# Mutating a minibinder against a Sphingobium cellulose synthase

The target was cellulose synthase (UDP-forming) from Sphingobium, or possibly one domain of it.

Target sequence: MLFVKSFPVAEGQDMALLGHDREAIARFASLLLTEIAATATDEQMSGFFLSIGKRLAASYPTGNVRELERLTQHANLVWQAFNWGHVRFDMDDEGIDIFHEDLPRSLEGDAQGLWSRAAPLILKGAYDAWFRQVGGGGRLSTSIQRREAGRVELRHGI

Starting binder, 85 residues: MKKQKIYQLTYRQIIKEYVEENGLSDEFFQAALKRLQRADDIVDELEGSDDPETRAIVSAFENGAGNMDFDELIALMEKVEKLAQ

Predicted structure:
């Protein structure tokens, strides 16, 4: 391998290459979504997206977090890293309202708009898993209350 | 600013389920919720304790909600309340 070199990347080419990589990854993800939609039932697709959310939460566990303000900080660090917007929580006596904003509205190459279906379910899985980590059980669950372009409202409770 | 503890929601649900299953009054429910809040206030005051027994009870209260029924919650609240005596 001594005569095989890594291709050098100049400063300007680094920025152009990053743009192509992001588009290529997004287009690959869109092909995966399309294949899943063509071969899976609605229930299987929903389960798949919920499982992605659960794995996301498992990859970024809360540790010893027990306070809502600390969970907000944790979640928003994760969302910042994904460029998936931010979240706000409002807790009442029976549950927690979840307001997720500035979510990407579309995925490059996603002609069928499957991202708009996938993203709320991924968020549902992630928030449900985090609240189980910090609240200690399965008595409460997370449901989607409202979905709009770039915004998802959920509730953790009964 | 008062800290909002997420595990309180699970304890409130345990109480609510017990009240509903046994047809208990709203007065019973509210009294149990007040008792729960007092126990949480005690736990907040004692989070920094050096005493091993205190730390074990505080930890059980903060981490045990998911695997508990009403009778176990009452027993745990009694242990917490005794720490304040």
């Amino acid at each position: 391998m001594l005569f095989v070199k890594s291709f050098p990347v100049a400063e300007g080419q680094d920025m152009a290459l990053l743009g192509h990589d992001r588009e290529a990854i997004a287009r690959f993800a869109s092909l995966l979504l399309t294949e899943i939609a063509a071969t899976a039932t609605d229930e299987q697709m929903s389960g798949f997206f919920l499982s992605i959310g659960k794995r996301l939460a498992a990859s970024y566990p809360t540790g010893n977090v027990r306070e809502l303000e600390r969970l907000t900080q944790h979640a928003n660090l994760v969302w910042q890293a994904f460029n998936w917007g931010h979240v706000r929580f409002d807790m009442d006596d029976e549950g927690i309202d979840i307001f997720h904003e500035d979510l990407p509205r579309s995925l490059e190459g996603d002609a069928q708009g499957l991202w708009s279906r996938a993203a709320p379910l991924i968020l549902k899985g992630a928030y449900d898993a985090w609240f189980r980590q910090v609240g200690g059980g399965g008595r409460l669950s997370t449901s989607i209350q409202r979905r709009e372009a770039g915004r998802v409202e959920l509730r953790h409770g009964i | 600013m008062k800290k909002q503890k997420i595990y309180q929601l699970t304890y409130r649900q345990i109480i609510k389920e017990y009240v509903e299953e046994n047809g208990l009054s709203d007065e019973f429910f509210q009294a149990a919720l007040k008792r729960l809040q007092r126990a949480d206030d005690i736990v907040d005051e004692l989070e920094g304790s050096d005493d091993p027994e205190t730390r074990a009870i505080v930890s059980a209260f903060e981490n045990g909600a998911g695997n508990m029924d009403f009778d176990e919650l009452i027993a745990l609240m009694e242990k917490v309340e005794k720490l304040a005596q």

The target's site had a hydrophobic center, including Leu68, Met91, Ile96, Phe131, Val134 and Leu140. Around it lay acidic Glu67, Asp93 and Glu94, basic Arg66 and Arg139, and a glycine loop running from Gly135 to Gly138. The binder met it mainly through its N-terminal loop and first helix.

All structures and outcomes were computed rather than measured, with each effect judged by comparing the scores of predicted interfaces. Each candidate mutated the running best, and its mutations were kept only if it scored clearly higher. Residues below are the binder's unless assigned to the target.

## Candidate 1: Lys3Met, Ile6Val, Glu17Asp

This candidate scored about level with the starting design. Met3 gave up the salt bridge to target Glu67, while Asp17 kept the one to target Arg139. The smaller Val6 no longer reached target Leu71 but still lay against the hydrophobic center, suggesting that this position could spare a carbon.

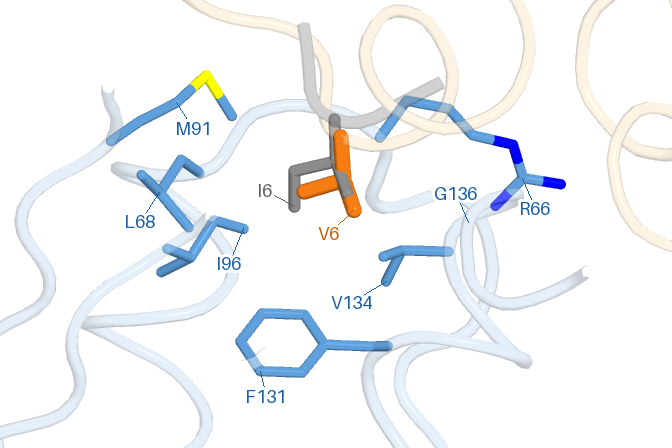
Ile6Val (old side chain gray, new orange) is shown with target residues in blue, including Ile96, Phe131 and Val134. Dashes in these pictures mark polar contacts in a single prediction; a bond that most other predictions lack is treated as absent in the text.

## Candidate 2: Lys3Glu, Ile6Val, Arg12Gln

Predicted affinity fell. Glu3 replaced a salt bridge with a negative charge beside target Glu67 and Glu69, and Gln12 only grazed target Asp93, where arginine had rested. Val6 sat much as in candidate 1, so repulsion and the weakened Asp93 contact were the likelier causes.

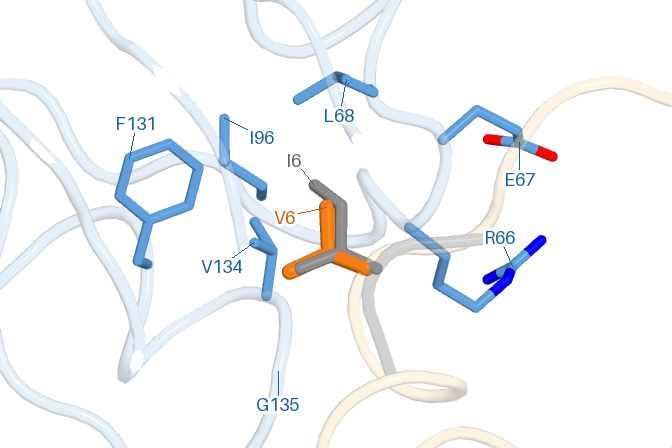
Ile6Val is shown near target Leu68, Ile96 and Phe131.

## Candidate 3: Gln8Pro, Ala32Gln, Ser59Asp, Glu78Asp

Predicted binding hardly changed. None of these positions held a lasting target contact before or after. Proline often disrupts helices, but was perhaps tolerated because position 8 lay in the first turn.

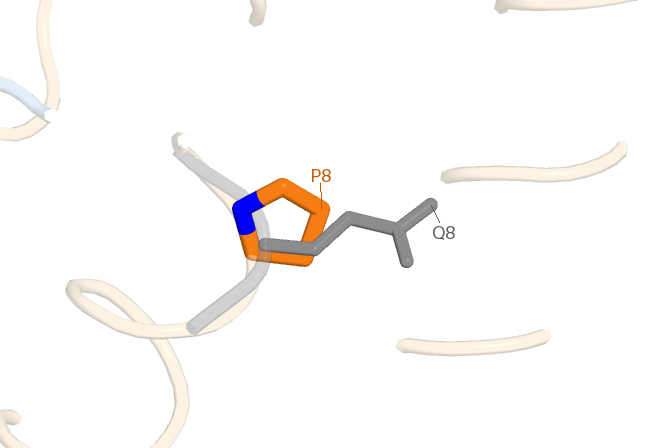
Gln8Pro is shown with no target residue nearby.

## Candidate 4: Glu20Lys, Ala39Val, Asn67Gly, Met68Leu

The score stayed near that of the running best. Positions 20 and 39 lay off the interface, and Gly67 lost only a glancing contact with target Gly136. Binder position 68 hydrogen-bonded to target Arg139 through its backbone, which leucine preserved.

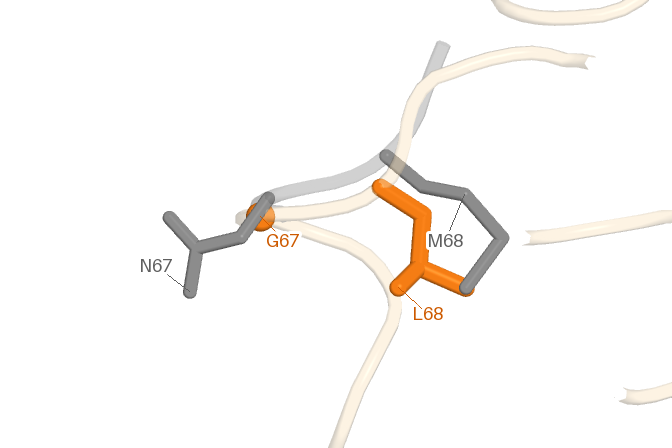
Met68Leu and Asn67Gly appear with no target residue close enough to draw.

## Candidate 5: Lys5Gln, Leu9Asn, Met68Arg, Asp69Pro

Predicted binding was far weaker. Leu9 had nestled among target Met91, Glu94, Gly95, Ile96 and Leu140; polar Asn9 only touched Ile96 and hydrogen-bonded to the Gly95 backbone. Lost hydrophobic burial probably mattered, although Gln5 also loosened contact with target Glu67, and the loop carrying Arg68 and Pro69 let go of target Arg139.

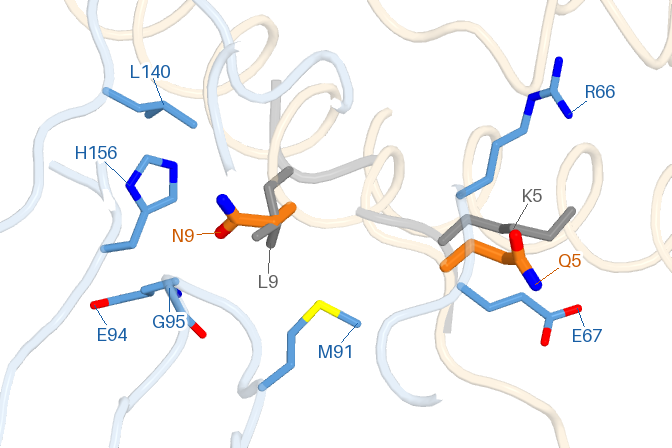
Leu9Asn and Lys5Gln are shown with target Glu67, Met91, Gly95 and Leu140.

## Candidate 6: Arg55Lys, Glu62Gln, Met68Leu

Predicted affinity held steady. Gln62, in the third helix, leaned on target Arg66, which glutamate had only brushed. Lys55 stayed off the interface, and binder Leu68 again kept the backbone hydrogen bond.

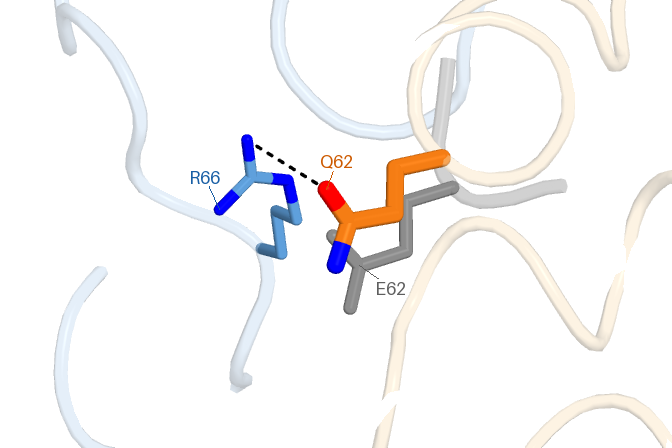
Glu62Gln is shown beside target Arg66.

## Candidate 7: Ile6Val, Gln8Leu, Gln13His

This was a better predicted binder, and it became the running best with all three mutations. Compared with glutamine, His13 kept contact with target Leu140 and Ile158, left Arg139, and settled against Glu94, hydrogen-bonding to its backbone. Val6 retained target Ile96, Phe131 and Val134, while Leu8 made no stable contact. Since Ile6Val had already appeared without a gain, histidine was a plausible contributor, though it was never tested alone.

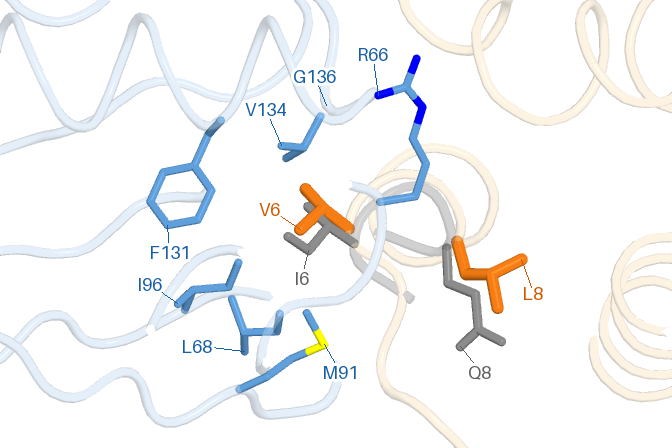
Ile6Val and Gln8Leu are shown with target Ile96, Phe131 and Val134.

## Candidate 8: Lys5Met, Val6Ile, Leu9Ser, Glu62Tyr

The candidate scored far below the running best. It could not be placed reliably on the target, so its contacts were unknown. Isoleucine had fitted position 6 originally, which pointed suspicion toward Leu9Ser, another polar replacement for the leucine facing target Ile96 and Leu140.

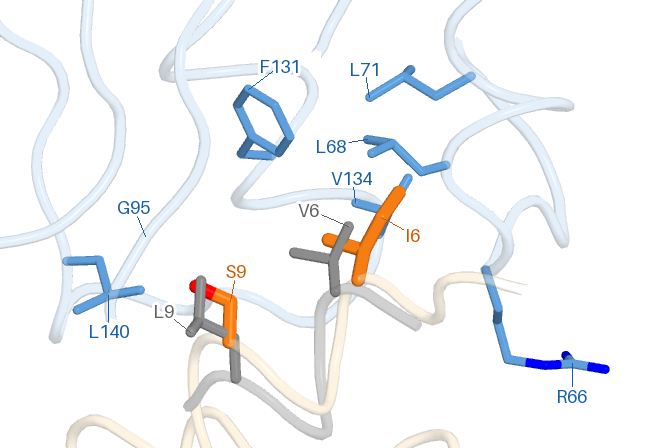
Val6Ile and Leu9Ser are shown with target Gly95, Phe131 and Leu140.

## Candidate 9: Val6Leu, His13Tyr, Ile14Gln, Asn63Trp

Predicted affinity fell sharply. Leu6 exchanged target Ile96 for target Leu68, and Tyr13 lacked histidine's hydrogen bond to target Glu94. Gln14 lost contact with target Arg139, while Trp63 touched target Arg66 without asparagine's hydrogen bond. Any of these losses could have contributed.

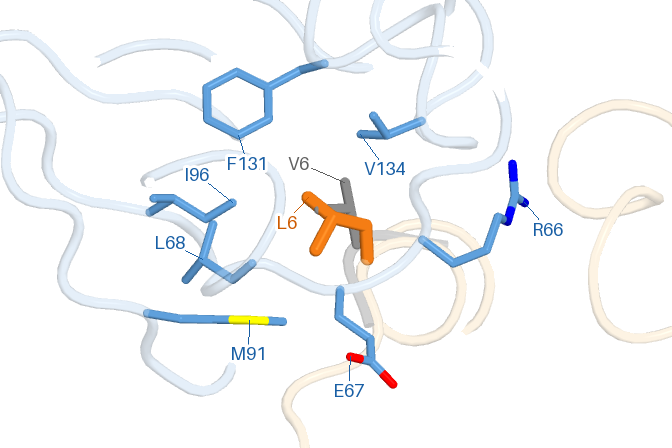
Val6Leu is shown among target Leu68, Ile96, Phe131 and Val134.

## Candidate 10: Val6Phe, Thr10Asn, Ile14Trp, Glu62Tyr

By the score, this design was far inferior. Yet Phe6 reached more of the hydrophobic center than valine, Asn10 still hydrogen-bonded to the glycine loop, and Trp14 and Tyr62 lay against target Arg139 and Arg66, respectively. Asn63 and Met68, however, lost their hydrogen bonds to those arginines. The bulky rings may have shifted how the binder sat.

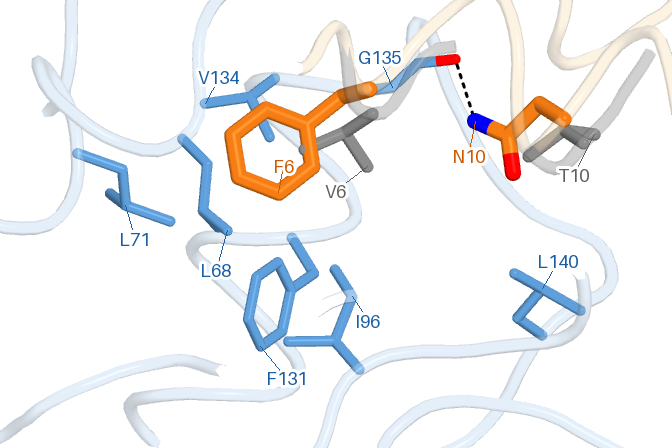
Val6Phe and Thr10Asn are shown with target Leu71, Phe131 and Gly135.

## Candidate 11: Lys3Pro, Glu62Gln, Asn67Asp

Predicted binding was essentially unchanged. Gln62 again rested on target Arg66, and Asp67 remained out of contact. Pro3 removed the salt bridge to target Glu67, which looked dispensable, as in candidate 1.

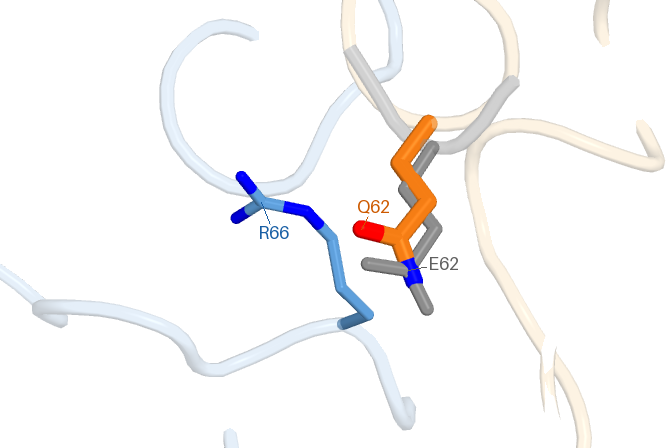
Glu62Gln appears next to target Arg66.

## Candidate 12: Lys3Leu, Gln4Glu, Val6Ala

The result was a much poorer predicted binder. Ala6 only skimmed the hydrophobic center and lost valine's backbone hydrogen bond to target Arg66. Glu4 brought negative charge near target Glu67, while Leu3 shifted toward target Met91 and Asp93. Underfilling and repulsion were both plausible causes.

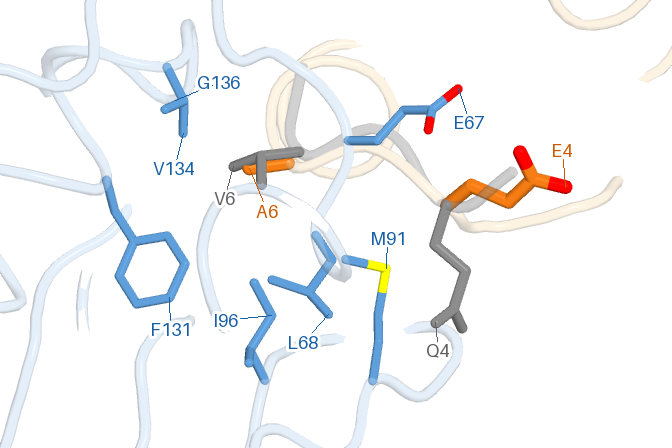
Val6Ala and Gln4Glu are shown with target Glu67, Ile96 and Phe131.

## Candidate 13: Met1Gly, Ile14Val, Glu47Gln, Asp71Pro

Predicted affinity rose, and all four mutations passed into the new running best. Only position 14 touched the target, with valine resting on target Arg139 as isoleucine had. His13 gained contact with that arginine, while Thr10 lost its hydrogen bond to target Gly136. These small shifts did not clearly explain the gain.

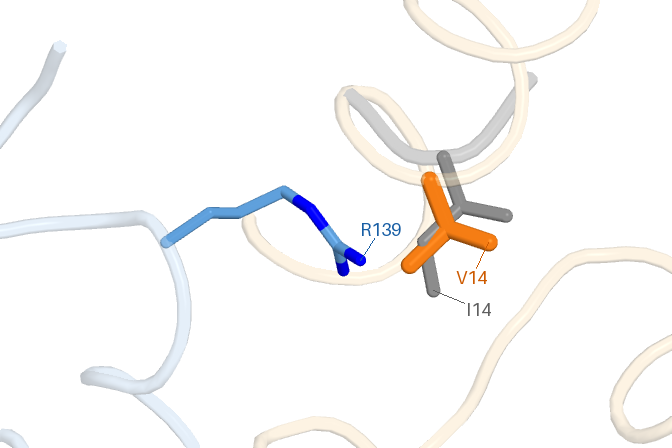
Ile14Val is shown beside target Arg139.

## Candidate 14: Leu9Phe, Val14Ala, Glu62Arg

Predicted binding weakened greatly. Both Phe9 and Val6 lost contact with target Ile96, suggesting that the ring fitted less well than leucine. Ala14 no longer reached target Arg139. Arg62 gained hydrogen bonds to target Asn64 but placed positive charge beside target Arg66.

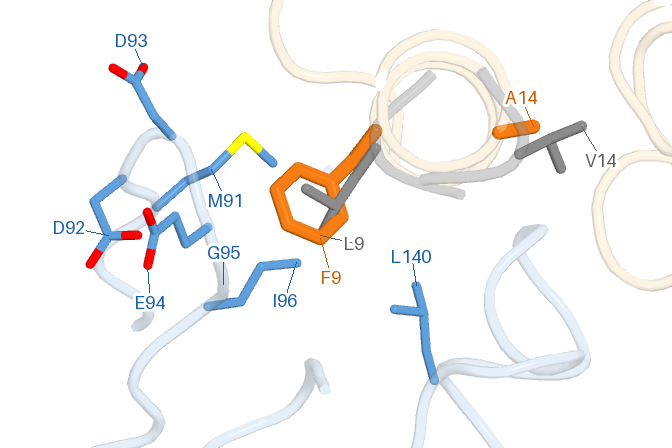
Leu9Phe and Val14Ala are shown with target Met91, Ile96 and Leu140.

## Candidate 15: Gln37Asn, Asp50Thr, Glu62Gln, Glu72Gln

This candidate roughly tied with the running best. Gln62 lay against target Arg66 as glutamate had, and the other positions were off the interface. Val6 and Thr10 lost hydrogen bonds to the target backbone, at no evident net cost.

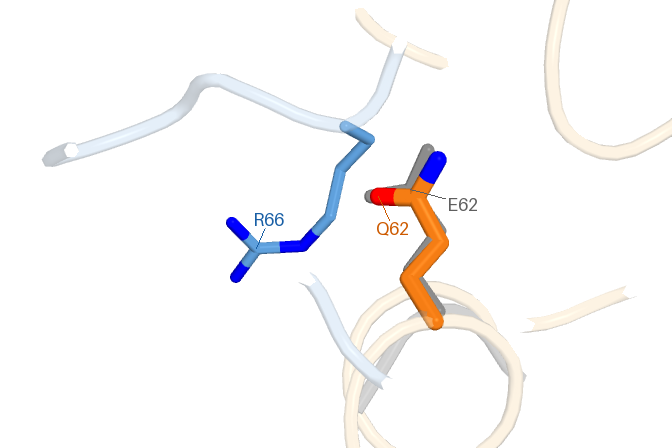
Glu62Gln is drawn with target Arg66.

## The final design

Candidate 13 was the overall best, scoring far above the start. It carried Met1Gly, Ile6Val, Gln8Leu, Gln13His, Ile14Val, Glu47Gln and Asp71Pro.

Final sequence: GKKQKVYLLTYRHVIKEYVEENGLSDEFFQAALKRLQRADDIVDELQGSDDPETRAIVSAFENGAGNMDFPELIALMEKVEKLAQ

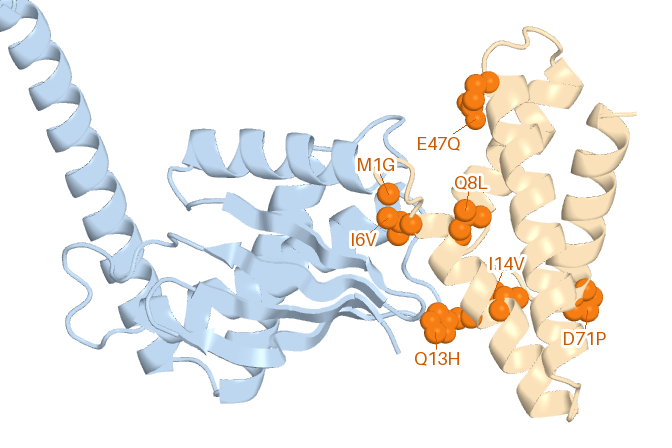
The final complex shows the target in pale blue and the binder in pale orange, with mutated side chains as orange spheres.

## What this target wants from a binder

Because mutations always came in groups, preferences at single positions remain inferences. The predictions favored medium-sized aliphatic side chains against the hydrophobic center: valine or isoleucine at position 6 and leucine at 9. Farther along the first helix, they favored histidine at 13, hydrogen-bonded to target Glu94, with valine or isoleucine at 14 and an acidic residue at 17 facing target Arg139.

Polar contacts framed this core in the final model. The Gln4 and Val6 backbones paired with target Leu68 and Arg66, Thr10 hydrogen-bonded to the glycine loop, and Arg12 and Lys16 met target Asp93 and Glu94. Asn63 and the Met68 backbone held the target's two flanking arginines.

The predictions disfavored designs with polar or aromatic residues at 9; alanine, leucine or phenylalanine at 6; or glutamine, alanine or tryptophan at 14. They also argued against like charges at the rim, namely glutamate at 3 or 4 near target Glu67 and arginine at 62 near target Arg66.